Designing a minibinder for phosphoheptose isomerase

The target is phosphoheptose isomerase: MVDAHIEAVNGFFMQNATQLEALALTVSKAINNGNKVLLCGNGGSASDAQHIAAEFVGRFVNNRRALASIALTTDTSILTAVGNDYGYDEVFSRQVEGLGKTGDVLIAISTSGNSANIIKAVASAKQLGIQTVSLTGKKGGTLHGLCDYNFCVEYPTTAHIQECHITFLHMLCALVEENLGF

The starting binder is: GLEELDEEVARGIPDPDARSKFRAYATAFAFLHEDVARGRADPSDLRIYEVAGRGLFSTPPLRAGAERFIALLRENGEPDMAASLLSYENQ

Co-folded model of the target and the binder:
């Protein structure tokens, strides 16, 4: 029934609203300190990562200065070289190692919570002192609970999980803009 | 349901960027409103709800969508949500 889906999505926002606001403060402070937001994900979540990076660098709603963000899902030369030479499990972690700095924020998106390349990116980020965020679905998989911030859409359908993820990330952008005075 | 009403408004927004942003704000507002209405959350303690409400009036295309959404809410038995959303028009 459509009502059960709506109730699951409502529960996700209410259960996680305070933690999203806390994350928005962390992201705002990181940006003001000269750090950046890194994002990674596979398939439709790769598109979501790219979309949200553009909202930070471009704008969400308000005309304002560019905010530092990079999606790790877009450089086909990096993805193919790392995938060919080291394996596809390494395509995001290698970029975290090369591009990440202490105090950055990594937003790691995996609807199953079990994507090996996402889990490895988180592991590399932790070793570098990068603040970590998971967006998962279903029952959260291995990834849920491993990050500094963990958000799980407890719903079985990937498409609906991704809809919740992008909505949540758009609201992150809006909150960050408000925190920074825009 | 309410998800159908905000999607109906979104389909009428010609600019794709404005449409996407309307969907995000309207979805967040509508999903959180039930908890505000039932007293499970105070809107002053739930910044996402307030940011979504203000966001729906932040640009001319979003404002036009918000006005259409309010009209549809009133027509479809949701006058309390319509009034709550309208309260953000000038914030």
């Amino acid at each position: 029934m459509v009502d059960a889906h709506i109730e699951a999505v409502n529960g996700f926002f209410m259960q996680n609203a305070t933690q999203l606001e806390a994350l928005a403060l962390t992201v705002s402070k990181a940006i003001n300190n000269g750090n950046k937001v890194l994002l990674c994900g596979n398939g439709g979540s790769a598109s979501d990562a790219q979309h949200i990076a553009a909202e930070f660098v471009g704008r969400f709603v308000n005309n304002r200065r560019a905010l530092a963000s990079i999606a790790l899902t877009t450089d086909t030369s990096i993805l193919t070289a790392v995938g060919n030479d080291y394996g596809y499990d390494e395509v995001f972690s290698r970029q975290v190692e090369g591009l990440g700095k202490t105090g950055d924020v990594l937003i790691a998106i995996s609807t199953s919570g079990n994507s090996a390349n996402i889990i490895k990116a988180v592991a590399s980020a932790k070793q570098l002192g990068i603040q970590t965020v998971s967006l998962t679905g279903k029952k959260g998989g291995t990834l849920h609970g491993l990050c500094d911030y963990n958000f799980c859409v407890e719903y079985p359908t990937t498409a609906h999980i991704q809809e919740c993820h992008i909505t949540f990330l758009h609201m992150l952008c809006a909150l960050v803009e408000e925190n920074l005075g825009f | 349901g309410l998800e159908e009403l905000d999607e109906e408004v979104a389909r009428g927004i010609p600019d794709p960027d404005a449409r996407s942003k309307f969907r995000a704000y309207a979805t967040a507002f509508a999903f959180l409103h039930e908890d505000v209405a039932r007293g499970r959350a105070d809107p002053s303690d739930l910044r996402i709800y307030e940011v979504a409400g203000r966001g729906l009036f932040s640009t001319p295309p979003l404002r036009a969508g918000a006005e259409r959404f309010i009209a549809l809410l009133r027509e479809n038995g949701e006058p309390d949500m319509a009034a709550s959303l309208l309260s953000y028009e000038n914030q």

All structures and binding effects described here are computed predictions, not measurements.

Is the binder worse than the starting design after the change A24R in helix 2?

Result: Yes, it is predicted to bind worse. The binder's Ala24 rests against the target's His170, whereas the arginine variant cannot be placed reliably. A long, charged side chain may not fit where a methyl group sits. The starting design remains the parent, the best design so far, from which each variant is made.

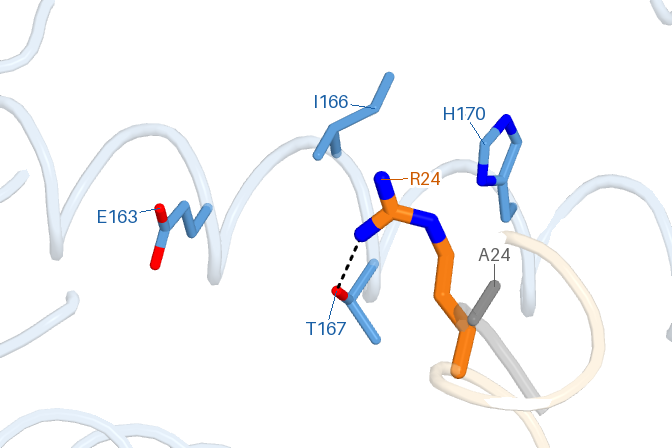
A24R near the target's Thr167 and His170, with the old side chain gray, the new one orange and target residues blue. These views use one predicted model apiece and draw its polar contacts as dashes; only those that persist from model to model count as bonds in the text.

Does R47L, in helix 3, weaken or strengthen binding to the target?

Result: It greatly weakens predicted binding. The parent's Arg47 hydrogen-bonds to the target's Asn179 and has a backbone hydrogen bond with its Glu21. The variant has no dependable modelled position, but leucine's side chain cannot hydrogen-bond, so losing the link to Asn179 is a plausible cost.

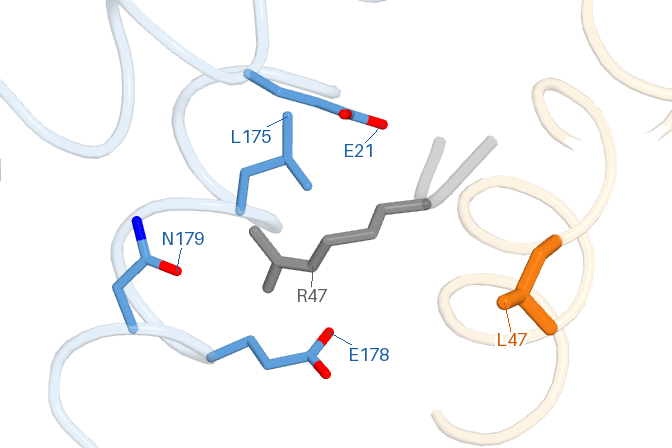
R47L, overlaid on the parent's pose, near the target's Glu21, Leu175, Glu178 and Asn179.

Does the variant combining E3L in helix 1 with F31Q in helix 2 weaken or strengthen the association?

Result: It weakens it sharply in the prediction. In the parent, Glu3 only grazes the target's Ile6, while Phe31 lies against the target's Asn10 and Phe13. How the variant would sit is unclear, and the loss cannot be assigned to either change alone.

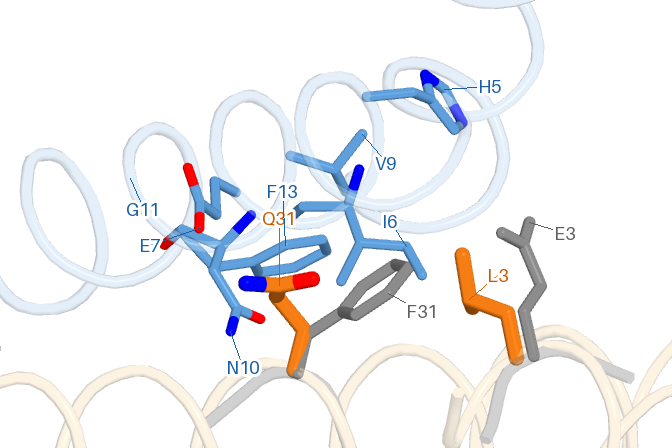
E3L and F31Q, overlaid on the parent's pose, near the target's Ile6, Asn10 and Phe13.

Is the binder worse than the parent after F31M alone?

Result: Yes, it is expected to bind worse. A flexible, nonpolar chain replaces the ring that meets the target's Asn10 and Phe13, and no trustworthy arrangement of the complex emerges. Hydrophobic character alone seems insufficient here.

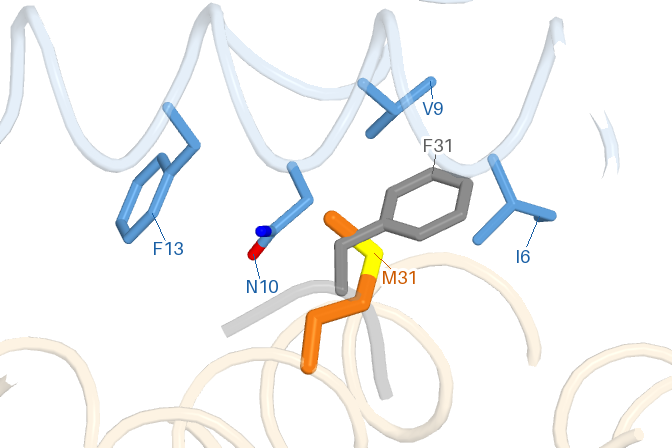
F31M beside the target's Ile6, Val9, Asn10 and Phe13.

Does K21Y, in helix 2, weaken or strengthen binding?

Result: It weakens computed binding. The binder's Lys21 forms a salt bridge with the target's Glu55, and it both touches the target's Phe60 and hydrogen-bonds to that residue's backbone. The variant's placement is uncertain, but neutral tyrosine cannot keep the salt bridge, which probably contributes to the loss.

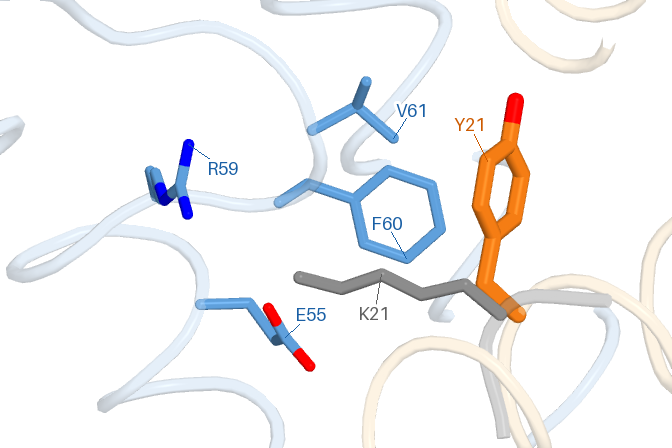
K21Y, overlaid on the parent's pose, near the target's Glu55, Arg59, Phe60 and Val61.

Does the A28V variant, changed in helix 2, weaken or strengthen the association?

Result: It strengthens the predicted association. The binder's Ala28 touches the target's Met171; valine keeps that contact and also reaches the target's Phe13. Elsewhere, the binder's Ala41 now meets the target's Met14. The extra methyl groups appear to fill spare room on a hydrophobic surface. This variant becomes the parent.

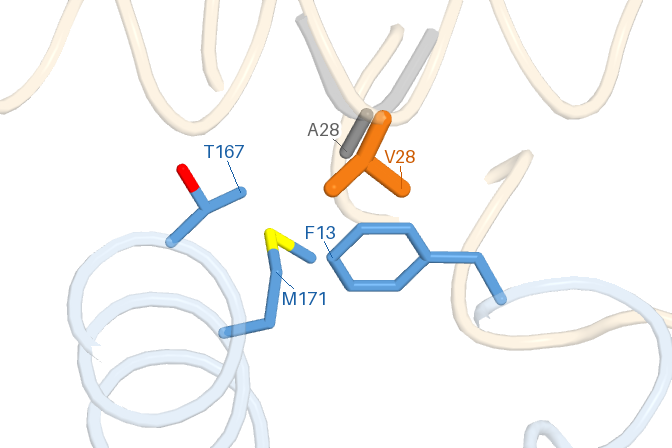
A28V with the target's Phe13, Thr167 and Met171.

Is the binder worse than this parent after D35I in helix 2?

Result: Yes, it is predicted to bind far worse. The parent's Asp35 lies against the target's Met14. Isoleucine might seem a natural partner for methionine, yet the variant cannot be positioned with confidence. The known contact does not explain so large a loss.

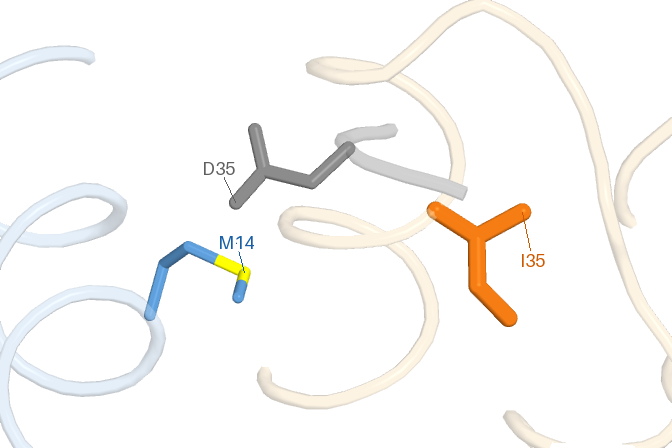
D35I, overlaid on the parent's pose, beside the target's Met14.

Does G55K, in helix 3, weaken or strengthen binding?

Result: It greatly strengthens modelled binding. The binder's Gly55 makes no lasting contact, whereas lysine lies along the target's Ala174 and forms a salt bridge with its Glu177. A hydrocarbon stem with a positive tip seems well matched to these neighbors.

Other contacts shift too. The binder's Lys21, Tyr25 and Val51 gain packing against the target's Glu55, His170 and Glu178, respectively. Lys21 loses its hydrogen bond to the target's Phe60 backbone, and Tyr25 leaves the target's Phe60 and Val61. G55K joins A28V in the parent.

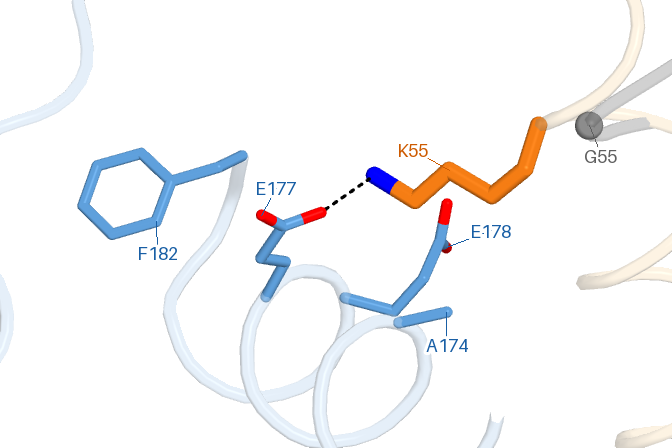
G55K with the target's Ala174, Glu177, Glu178 and Phe182.

Does the K21S variant weaken or strengthen the association?

Result: It is predicted to weaken it. The parent's Lys21 packs against the target's Glu55 and pairs with its charge, while the short, neutral serine only brushes Glu55 and the target's His170. The binder's Asp17 gains contact with the target's His51, apparently too little to replace the salt bridge.

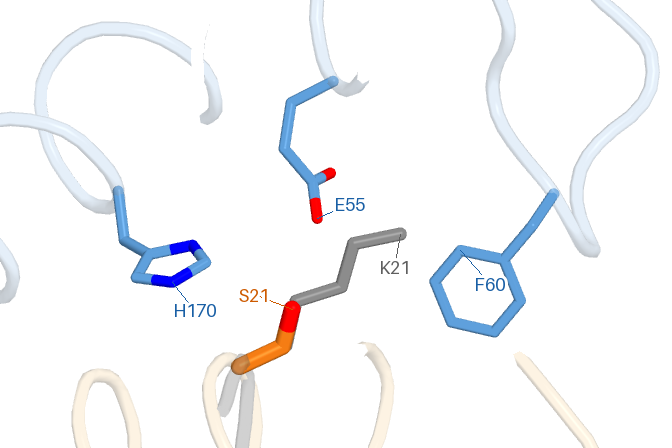
K21S near the target's Glu55, Phe60 and His170.

Is the binder worse than the parent after Y25Q in helix 2?

Result: Yes, its computed binding is far worse. The binder's Tyr25 covers the target's His170, Met171 and Ala174; glutamine leaves them for the target's Phe60. Among other shifts, the binder's Ser20 loses its hydrogen bond to His170, while its Ile48 and Val51 gain contact with Met171. These new contacts do not seem to replace the broad aromatic ring.

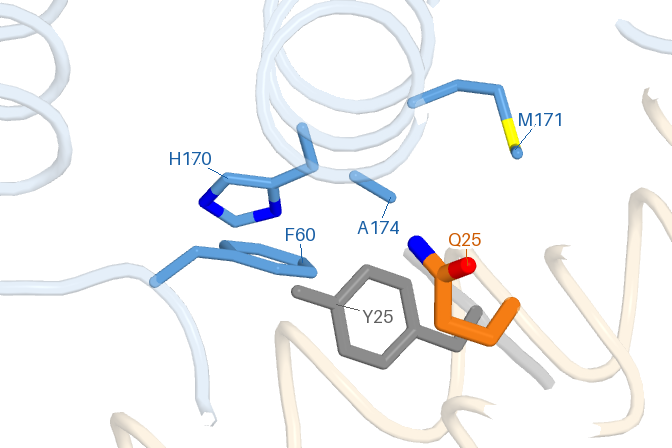
Y25Q with the target's Phe60, His170, Met171 and Ala174.

Does Y25R weaken or strengthen binding?

Result: It severely weakens predicted binding. In place of tyrosine's close packing, arginine merely skims the target's Met171, Ala174 and Glu177. The binder's Lys55 also slips off Ala174, although it gains a hydrogen bond to the backbone of the target's Phe182. Length and positive charge appear to be poor substitutes for the ring, even with a glutamate nearby.

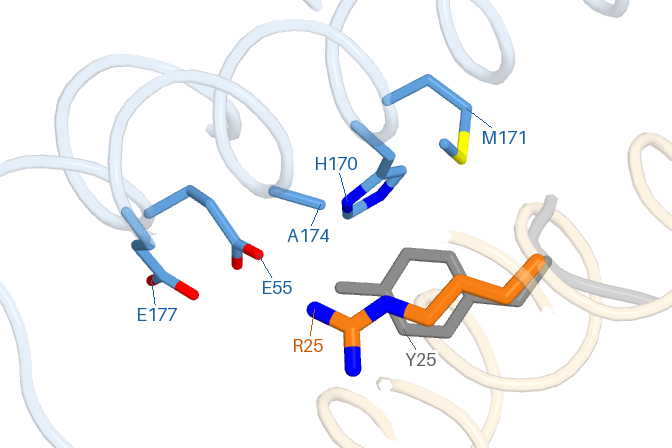
Y25R among the target's Glu55, His170, Met171, Ala174 and Glu177.

Does the K21H variant weaken or strengthen the association?

Result: It weakens the modelled association. Histidine touches the target's Glu55, Phe60 and His170, but offers Glu55 a hydrogen bond in place of lysine's salt bridge. The binder's Tyr25 also loses contact with His170, while its Ser44 picks up the target's Thr18. Taken with tyrosine and serine, histidine suggests that this position needs a positive charge more than extra packing.

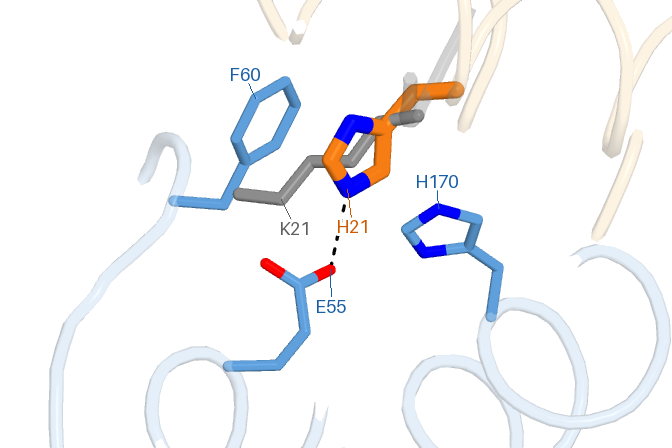
K21H beside the target's Glu55, Phe60 and His170.

Is the binder worse than the parent after Y25F?

Result: Yes, it is expected to bind worse. Phenylalanine keeps tyrosine's contacts with the target's Met171 and Ala174 but trades its His170 for Phe60. The binder's Lys21, Phe31 and Asp35 also lose packing against the target's Glu55, Val9 and Met14, respectively. The loss is smaller than with glutamine or arginine, suggesting that the ring does much of the work and the hydroxyl helps position it.

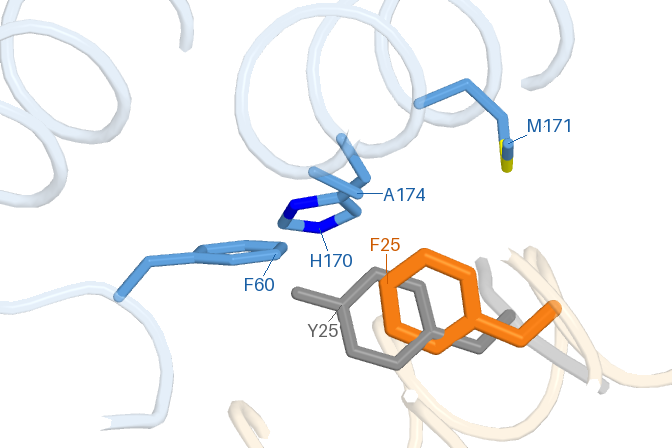
Y25F with the target's Phe60, His170, Met171 and Ala174.

Does F31A weaken or strengthen binding?

Result: It strengthens predicted binding. In this parent, Phe31 sits against the target's Ile6, Val9 and Asn10. Alanine keeps those contacts and adds a backbone hydrogen bond with Asn10. The binder's Glu3 now touches the target's His5 and has a backbone hydrogen bond with the target's Asp3, although this brings like charges close.

A small side chain may allow a closer approach than phenylalanine, methionine or glutamine does, though the last two belong to variants of a different parent. F31A is carried forward.

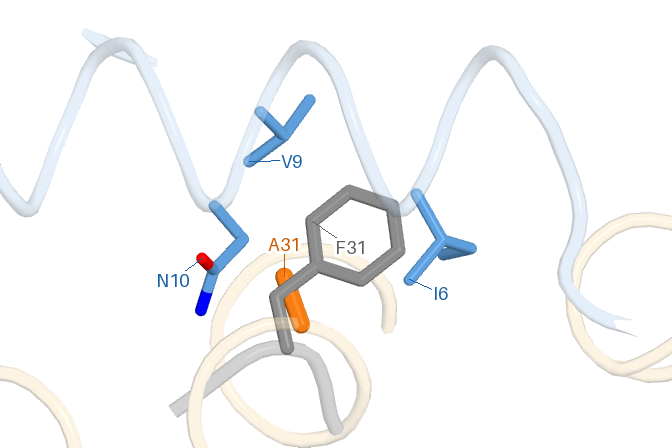
F31A beside the target's Ile6, Val9 and Asn10.

Does the variant combining A24S in helix 2 with D45S in helix 3 weaken or strengthen the association?

Result: It is predicted to strengthen it. Like alanine, the binder's Ser24 fits against the target's Thr167 and His170, and it adds a hydrogen bond to His170. Serine may suit a space too tight for arginine. The binder's Asp45 rests on the target's Met14, whereas Ser45 only grazes the target's Phe13, Met14 and Ala17.

Elsewhere, the binder's Asp17 meets the target's His51 and escapes the like charge of its Glu55. The target's His170 gains contact with the binder's Lys21 but loses its hydrogen bond with the binder's Ser20, and the binder's Ala31 leaves the target's Ile6. Neither change can be credited alone, and both are kept.

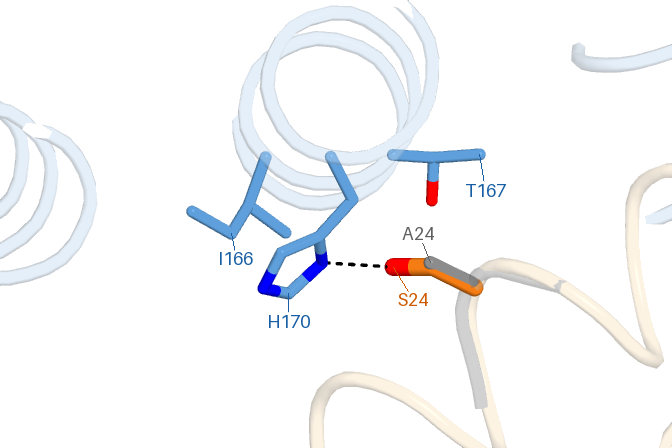
A24S with the target's Ile166, Thr167 and His170.

The best design overall carries A24S, A28V, F31A, D45S and G55K. Its interface is modelled with confidence, and it is predicted to bind far better than the starting design.

Its sequence is: GLEELDEEVARGIPDPDARSKFRSYATVFAALHEDVARGRADPSSLRIYEVAGRKLFSTPPLRAGAERFIALLRENGEPDMAASLLSYENQ

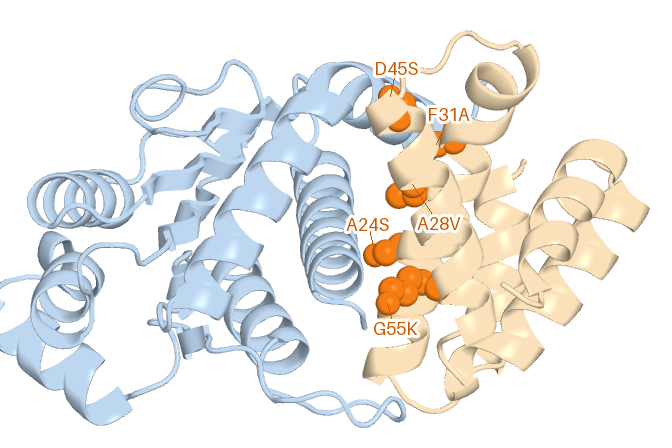
The whole final complex, with the target pale blue, the binder pale orange and side chains that differ from the start as orange spheres.

For this target, the predictions favor a hydrophobic center carried by binder helices 2 and 3. Tyrosine at binder position 25 covers the target's His170, Met171 and Ala174, and valine at 28 spans the target's Phe13 and Met171. The binder's Ile48 and Val51 extend this packing to the target's Leu175, though no variant tests them.

Around that center, they favor long, positive side chains: binder Lys21, Arg47 and Lys55 pair with the target's Glu55, Glu21 and Glu177, respectively. Small residues are preferred at binder positions 31 and 24, with alanine at 31 and, when accompanied by Ser45, serine at 24. The predictions argue against removing the binder's charge at 21 or 47, replacing its Tyr25 even with phenylalanine, and putting arginine at 24, methionine at 31 or isoleucine at 35.